A methionine juts from a helix of ribonuclease P protein component 1, offering a greasy foothold on a largely polar surface. This protein, from a Euryarchaeota archaeon, is our target, and we approach it with a 91-residue helical minibinder. Every structure and outcome here is computed, and none is measured.

Target: MSDYEIYGSNYIGNTATVSRTSNPLNLGIEGKIVDETKNMFTLQTESREVKIPKRGTQFIIVLGGKEVTVSGDDIQYTVQDRMKNTGKIVKSKIKERKR

Starting binder: DEEDFFDLDDDDDDEIAYFITQSFARQIRQLKEELKTATTRRERRQTRRLLRRNIRLFKDWYRDIIDRVSDRRRRRRFERRFEEAMEEIEQ

Predicted starting complex, target first:
Amino acid sequence: MSDYEIYGSNYIGNTATVSRTSNPLNLGIEGKIVDETKNMFTLQTESREVKIPKRGTQFIIVLGGKEVTVSGDDIQYTVQDRMKNTGKIVKSKIKERKR
Amino acid sequence: DEEDFFDLDDDDDDEIAYFITQSFARQIRQLKEELKTATTRRERRQTRRLLRRNIRLFKDWYRDIIDRVSDRRRRRRFERRFEEAMEEIEQ
């Protein structure tokens, strides 16, 4: 899956799981992403909606039937801003990998 | 001073538009399938809301791409591709 697809996708409607977090109460929460703001995802679990901060949180998001790992630190944008800045985000991730 | 990165390659914009359009198309198809298999009115209502939101986000994003394209021939090409994608999405 292309990095453009990973960072440029609209995540709303996709399933996410909190795979790492500084807040242990959020670890392992799984749900459908029903809202996204600059700083938060809202996940619909079986029972309720839970707001999960992006900062300090790693997510496994199912995109196109594939699990991708996304650091919330890398996507602290509104949906519109993230989509507009996808090229910059991808270039930044490429630099990280080439250290 | 380093080179200014504001002047992005036109091919990059085409590639970004292609991948993001494909991602929206997949997500919208998935939501339509979920709507077909939904078993409760509440589930159907939420799925319709997410579907409408995805379509709105795609429209808004694509219009921003079209507004960035200064060459009129390229702009018409993006407009045509947008119309084609919308026909598929809203059928």
């Amino acid at each position: 899956m292309s990095d453009y697809e990973i960072y440029g996708s609209n995540y709303i409607g996709n399933t996410a799981t909190v795979s790492r977090t500084s807040n242990p109460l959020n670890l392992g929460i799984e749900g459908k992403i029903v809202d996204e703001t600059k700083n938060m995802f809202t996940l619909q679990t079986e029972s309720r909606e839970v707001k999960i901060p992006k900062r300090g949180t790693q997510f496994i998001i199912v995109l196109g039937g594939k699990e991708v790992t996304v650091s919330g630190d890398d996507i602290q944008y509104t949906v519109q801003d993230r989509m507009k800045n996808t090229g910059k985000i991808v270039k930044s991730k490429i630099k990280e990998r080439k250290r | 001073d380093e080179e200014d990165f504001f002047d992005l390659d036109d091919d990059d914009d085409d590639e970004i538009a292609y991948f993001i359009t494909q991602s929206f198309a997949r997500q919208i198809r998935q939501l339509k399938e979920e709507l077909k298999t939904a078993t409760t009115r509440r589930e159907r209502r939420q799925t319709r809301r997410l579907l409408r939101r995805n379509i709105r986000l795609f429209k808004d994003w694509y219009r921003d791409i079209i507004d960035r394209v200064s060459d009129r021939r390229r702009r018409r090409r993006f407009e045509r591709r947008f119309e084609e994608a919308m026909e598929e999405i809203e059928q």

That methionine is the target's M83, initially met by binder F24 and W61. The binder's first helix runs past target Y4, E5 and G8 toward N14, while its second crosses target I12, V34 and D35. Each design mutates the best binder so far, the incumbent, and is compared with it.

Should we prioritize Q27->Y with R53->L?

Result: No, predicted binding falls sharply. In the incumbent, binder Q27 hydrogen-bonds to target N14, while R53 lies against target I12 and forms a salt bridge with D35. The variant has no reliable pose, so its contacts are unknown. A bulky ring may fit poorly where the amide sat, and leucine cannot form a salt bridge, but this design cannot separate the two effects.

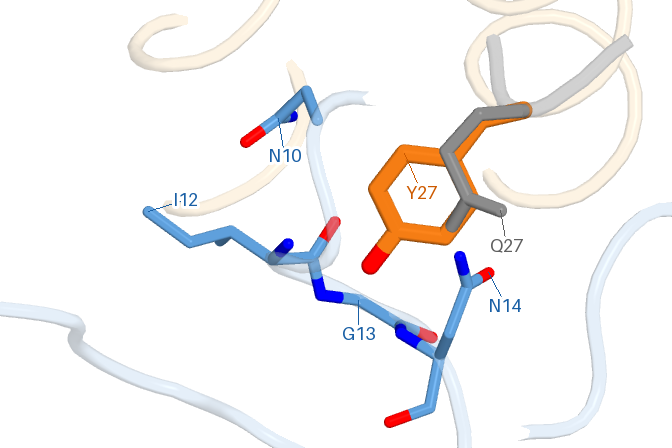
Q27->Y laid onto the earlier design's pose near target N10, I12, G13 and N14, with the old side chain gray, the new one orange and target residues blue. These views use one predicted model apiece and draw its polar contacts as dashes; the description keeps to bonds found in a majority of the models.

E15->Y with F19->Y: keep or toss?

Result: Either, as predicted binding is about the same, so the incumbent stays. On the first helix, binder Y15 rests against target Y4 just as the glutamate did. Binder F19 reached target S2, Y4 and E5, whereas Y19 retains only E5. Neither new hydroxyl finds a hydrogen bond to the target.

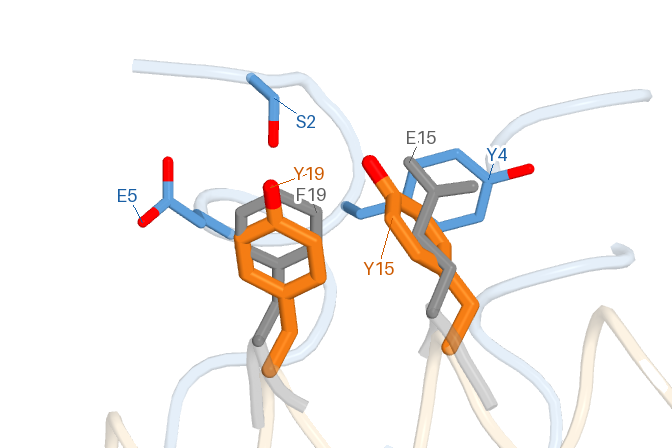
F19->Y and E15->Y beside target S2, Y4 and E5.

Judge the S23->V, F24->W variant: does binding drop?

Result: Yes, it is predicted to drop. Binder S23 hydrogen-bonded to target S9, and F24 nestled against target N10 and M83. The variant cannot be placed with confidence. Valine lacks the hydroxyl and is a poorer fit for helices than unbranched residues, while tryptophan may crowd the space beside M83. Either could be responsible.

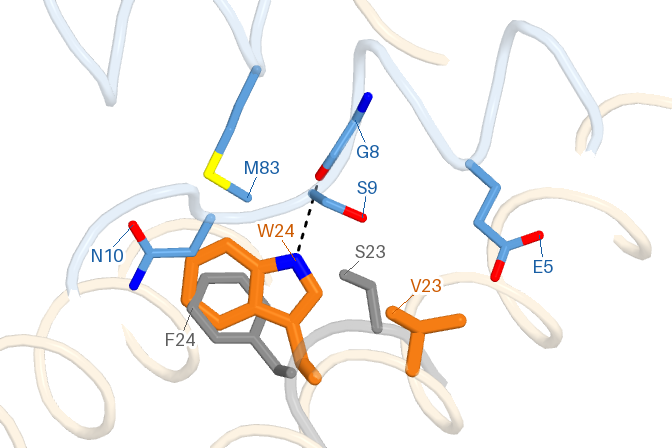
F24->W and S23->V near target E5, G8, S9, N10 and M83.

Would D12->W with L50->E make a stronger or weaker binder?

Result: Weaker, by prediction, and again without a dependable pose. Binder D12 only grazed target Y4 and K91, but L50, on the second helix, covered target I12 and V34. Putting a charge against that hydrophobic pair seems the likelier problem, though the tryptophan may contribute.

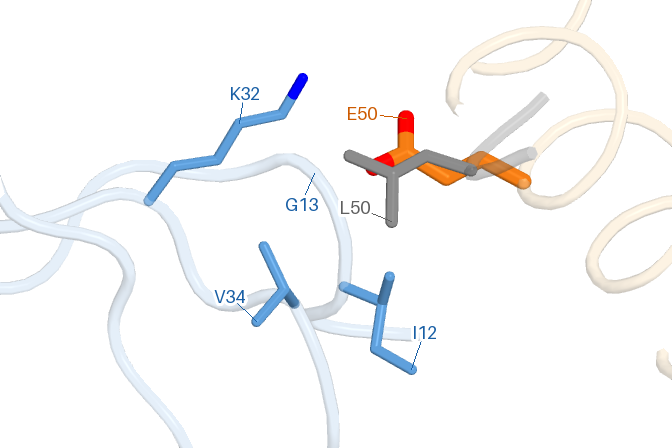
L50->E near target I12, G13, K32 and V34.

Does the R53->L, R68->W variant hold the target more tightly?

Result: In the model, yes, and it becomes the incumbent. Binder L53 gives up the salt bridge to target D35 but stays against I12, a natural partner for leucine. Neither residue at binder position 68 makes lasting contact here. Elsewhere, binder I16 reaches target T86, and binder R49 hydrogen-bonds to the backbone of target V34. Since R53->L is tolerated here, Q27->Y looks the likelier cause of the first design's decline.

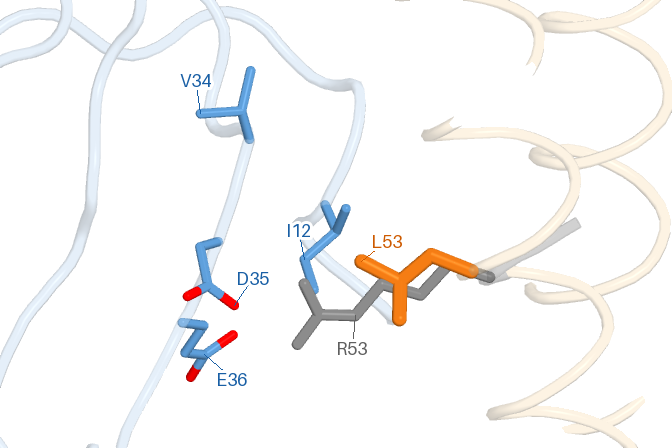
R53->L beside target I12, V34, D35 and E36.

Suppose we introduce N54->H and L57->M: what happens to binding?

Result: Predicted binding decreases, and the incumbent stands. Binder N54 hydrogen-bonded to target N10 and the backbone of I12. Histidine keeps the backbone bond but merely leans on N10. Binder M57 settles against target N10 and V79, which leucine only brushed. Nearby, binder Q27 shifts its backbone partner from target I12 to N10, and F24 loses N10, suggesting that the larger residues disturb a closely fitted polar network.

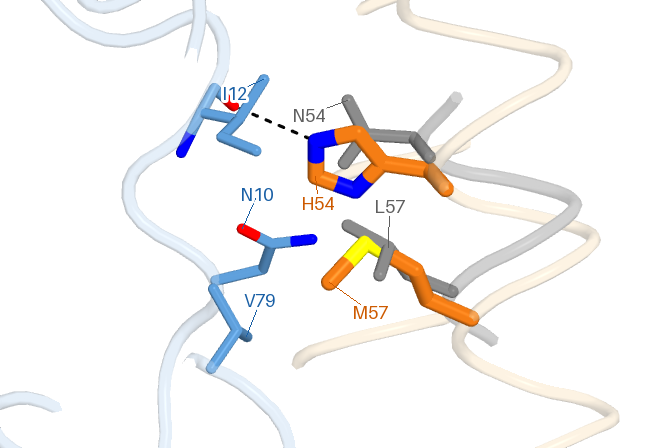
N54->H and L57->M against target N10, I12 and V79.

Is the combination of Q30->H, L53->Q and L57->I worth prioritizing?

Result: No, binding is expected to fall. Binder position 30 trades a faint touch on target N14 for one on G13. Binder Q53 still meets target I12, and I57 now rests on target V79 and M83. These contacts don't readily explain the decline, although glutamine offers neither leucine's greasiness nor a charge for target D35.

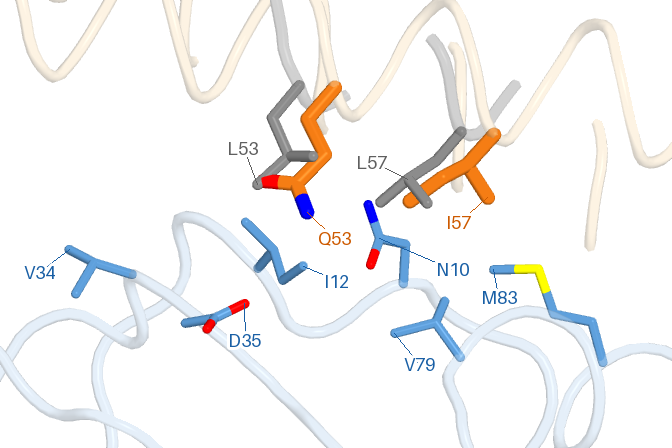
L57->I and L53->Q near target N10, I12, V34, D35, V79 and M83.

L53->W with D60->Q: keep or toss?

Result: Toss, as modelled binding worsens. Binder W53 spreads from target I12 onto D35, and Q60 makes fuller contact with target Q80 than aspartate did. However, binder I16 loses target T86 and L50 loses target K32. A large ring against an acid may be a poor trade for those contacts.

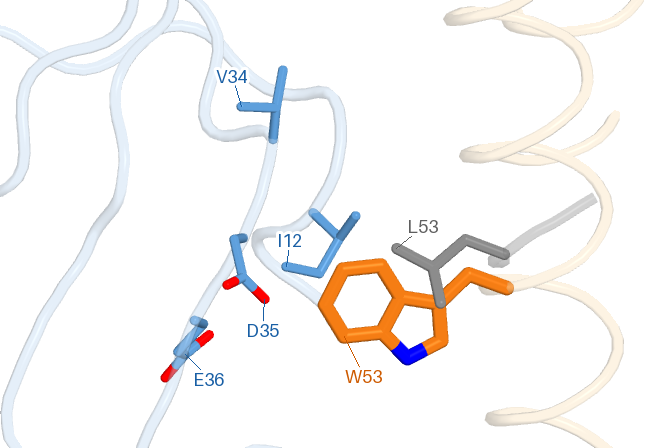
L53->W beside target I12, V34, D35 and E36.

Judge D1->S with Q46->L: does binding drop?

Result: No, predicted binding climbs, and both mutations carry forward. Binder position 1 stays clear of the target. On the second helix, L46 replaces a hydrogen bond to target Q44 with simple packing. Binder R49 leaves the backbone of target V34 for a salt bridge with target E49, while L50 moves from target K32 to G13. This resettling may matter more than the leucine's own contact.

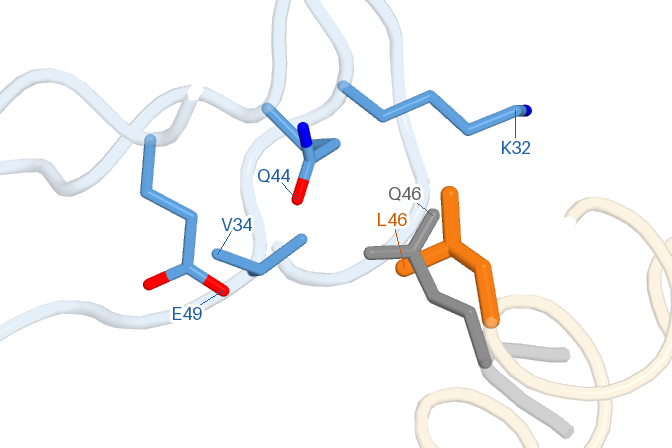
Q46->L near target K32, V34, Q44 and E49.

Would you call the E2->G, S23->L variant stronger or weaker?

Result: Stronger, as predicted, making it the incumbent. Binder position 2 has no stable contact before or after. L23 surrenders serine's hydrogen bond to target S9 and lies across target E5 and G8. Glycine has no side chain, so G8 plausibly leaves a hollow that leucine can fill. Binder F6, in the N-terminal loop, also gains contact with target K84.

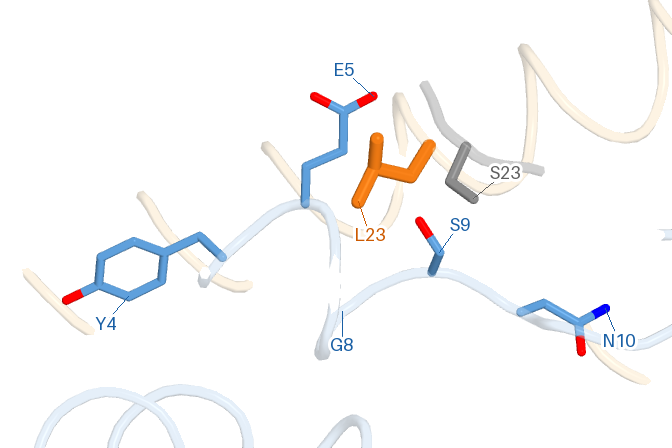
S23->L near target Y4, E5, G8, S9 and N10.

Do F6->L and L23->A give a tighter grip?

Result: Seemingly not; the modelled grip loosens and the incumbent remains. Binder L6 preserves both the packing and the backbone hydrogen bond that F6 made with target K84, and binder D4 picks up target K88. A23, however, no longer reaches target E5 or G8. That points to the value of leucine's reach at 23, though the smaller residue at 6 could also cost something.

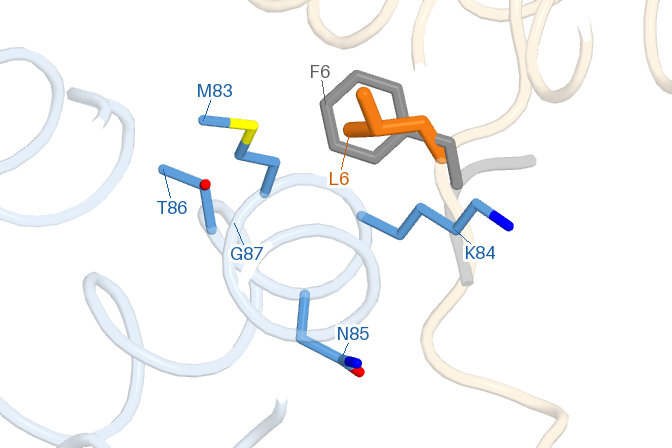
F6->L beside target M83, K84, N85, T86 and G87.

What happens to binding if we introduce E3->L, L53->K and W68->K?

Result: Predicted binding increases, and all three join the incumbent. Binder K53 keeps the contact with target I12, restores the salt bridge to D35 and hydrogen-bonds to the backbone of V34. Lysine's greasy stem and charged tip seem well matched to this mixed patch. Binder L3 now skims target N85. Binder W68 had come to rest on target K84, where K68 puts like charges close together, so the gain may come despite that mutation.

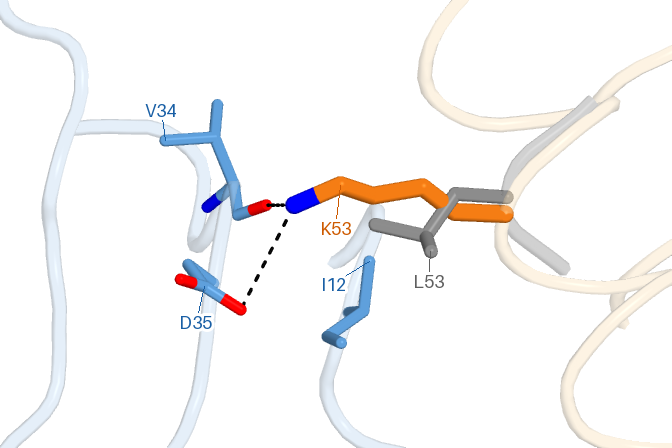
L53->K against target I12, V34 and D35.

Should G2->Q with L57->K be a priority?

Result: No, computed binding falls. Binder position 2 shifts its glancing contacts from target N85 and K88 to D81 and K84. Binder L57 lightly touched target N10, I12, V79 and Q80, whereas K57 settles on I12 alone. With no salt bridge to show for it, the new charge may be unwelcome here.

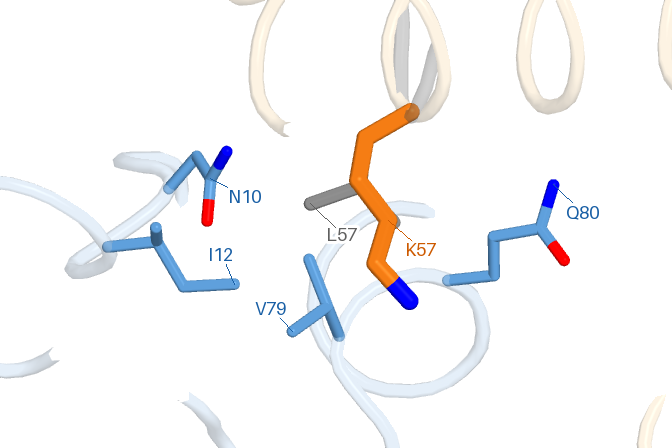
L57->K near target N10, I12, V79 and Q80.

A25->R with Q30->R: keep or toss?

Result: Keep, since predicted binding improves, and this is the new incumbent. Binder position 25 makes no lasting target contact in either form. Q30 hardly reached target N14, but R30 hydrogen-bonds to it and to the backbone of G13. Arginine's length and multiple donors probably outweigh its closeness to the positive target K32. Binder F5 also gains target N85, and Q27 bonds to the backbone of target N10.

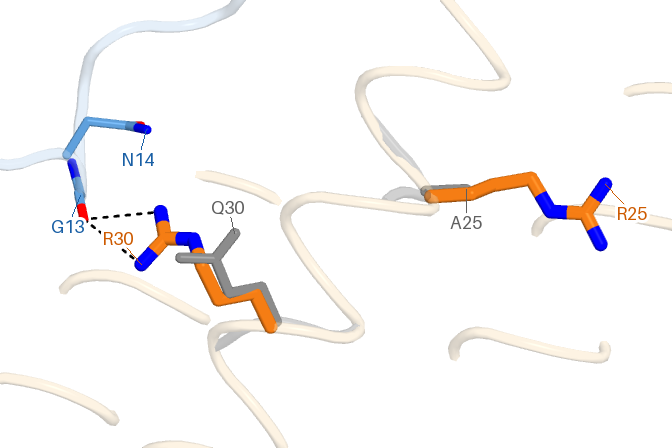
Q30->R and A25->R, with target G13 and N14.

Judge Q27->N, R72->P and R73->E together: does binding drop?

Result: No, it holds about steady in the prediction, and the incumbent stays. The shorter binder N27 keeps hydrogen bonds to target N14 and the I12 backbone but misses the N10 backbone. Binder F5 also slips off target M83. Positions 72 and 73, on the binder's third helix, stay away from the target. An amide at 27 seems to preserve enough of the network.

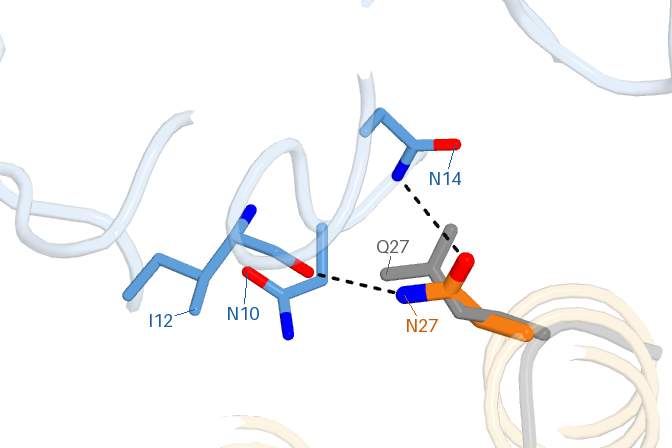
Q27->N beside target N10, I12 and N14.

Would F19->E with L46->F be stronger or weaker?

Result: Much weaker, by prediction. Binder F19 lay against target Y4 and E5, while E19 engages neither, perhaps repelled by E5. Binder F46 covers target K32, V34 and Q44, more than leucine's light touch on the latter two. Yet binder F5 loses target M83, and binder Q27 and R42 lose their bonds to the backbones of target N10 and E46, respectively. The missing ring at 19 is a strong suspect, though the added bulk at 46 might also displace the binder.

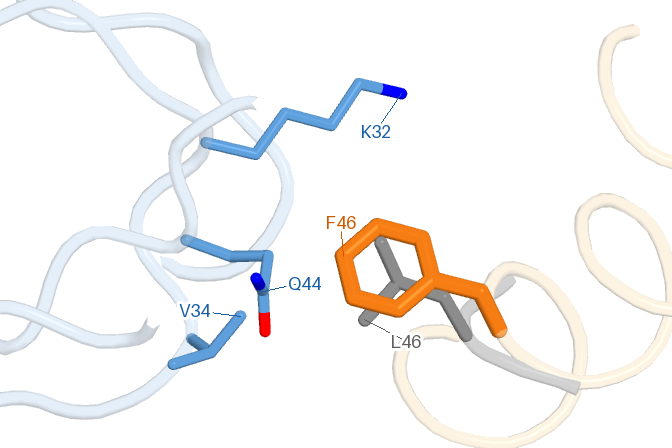
L46->F against target K32, V34 and Q44.

Does the L57->H, W61->F variant hold on more tightly?

Result: Seemingly not; its predicted grip is similar, so the incumbent stands. Binder H57 keeps leucine's contacts with target N10 and V79 and adds a hydrogen bond to N10. F61 covers target M83 as tryptophan did, and both new residues show backbone hydrogen bonding with target Q80. Binder L50 gains target I12 while F5 loses M83, so the changes may simply balance.

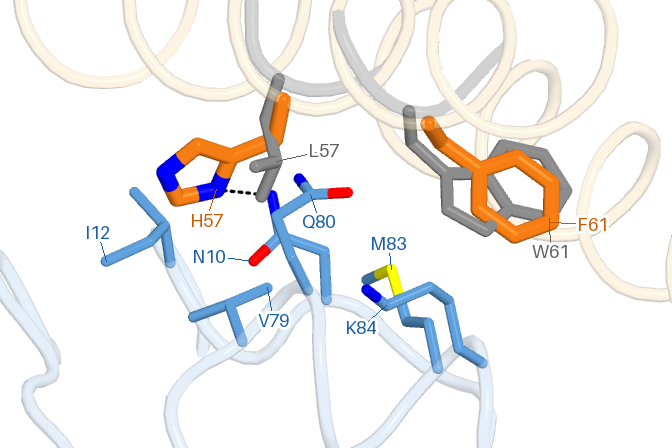
L57->H and W61->F near target N10, I12, V79, Q80, M83 and K84.

Suppose we introduce I16->L and D60->L: what does binding do?

Result: Predicted binding stays about where it was, and neither mutation is kept. Binder L16 rests on target Y4 as isoleucine did, and position 60 still only grazes target Q80. Binder F5 loses target N85, apparently at little cost.

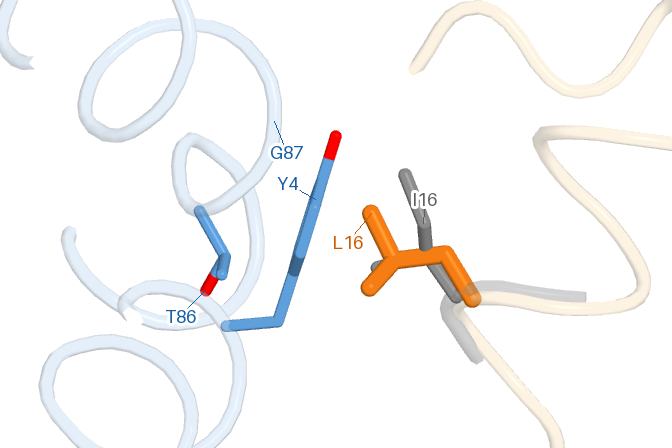
I16->L near target Y4, T86 and G87.

The best design overall is the one that added A25->R and Q30->R. It also carries D1->S, E2->G, E3->L, S23->L, Q46->L, R53->K and R68->K relative to the start, and is predicted to bind far better, with a confidently modelled interface.

Final binder: SGLDFFDLDDDDDDEIAYFITQLFRRQIRRLKEELKTATTRRERRLTRRLLRKNIRLFKDWYRDIIDKVSDRRRRRRFERRFEEAMEEIEQ

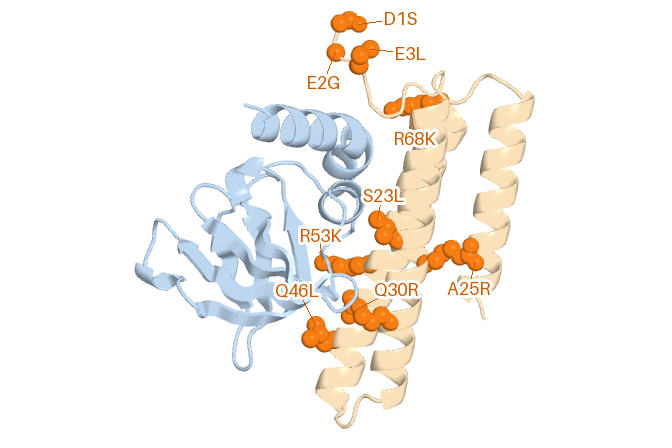
The final complex, with the target pale blue, the binder pale orange and side chains that differ from the start as orange spheres.

So what does this target want? Because mutations came in groups, individual credit is inferred, but the predictions favor hydrophobic cover at both ends of a polar network. Target M83 is surrounded by binder F5, F6, I20, F24 and W61, and phenylalanine also appears acceptable at 61. Target Y4, E5 and G8 suit an aliphatic residue at binder position 16, an aromatic at 19 and leucine at 23. At the other end, binder L50 covers target V34.

In between, the predictions favor hydrogen bonds to target N10, I12, G13 and N14, supplied by amides at binder positions 27 and 54 and arginine at 30. Lysine at 53 serves both target I12 and D35. Salt bridges line the rim: binder R26 with target E5, binder E34 with target K32, binder R49 with target E49, and binder D64 with target K84.

The predictions argue against acids at binder positions 19 and 50, large rings at 27 and 53, alanine at 23 and lysine at 57. They also counsel caution with added bulk at 24, 46 and 54, since a side chain that touches more of the target can still cost contacts elsewhere.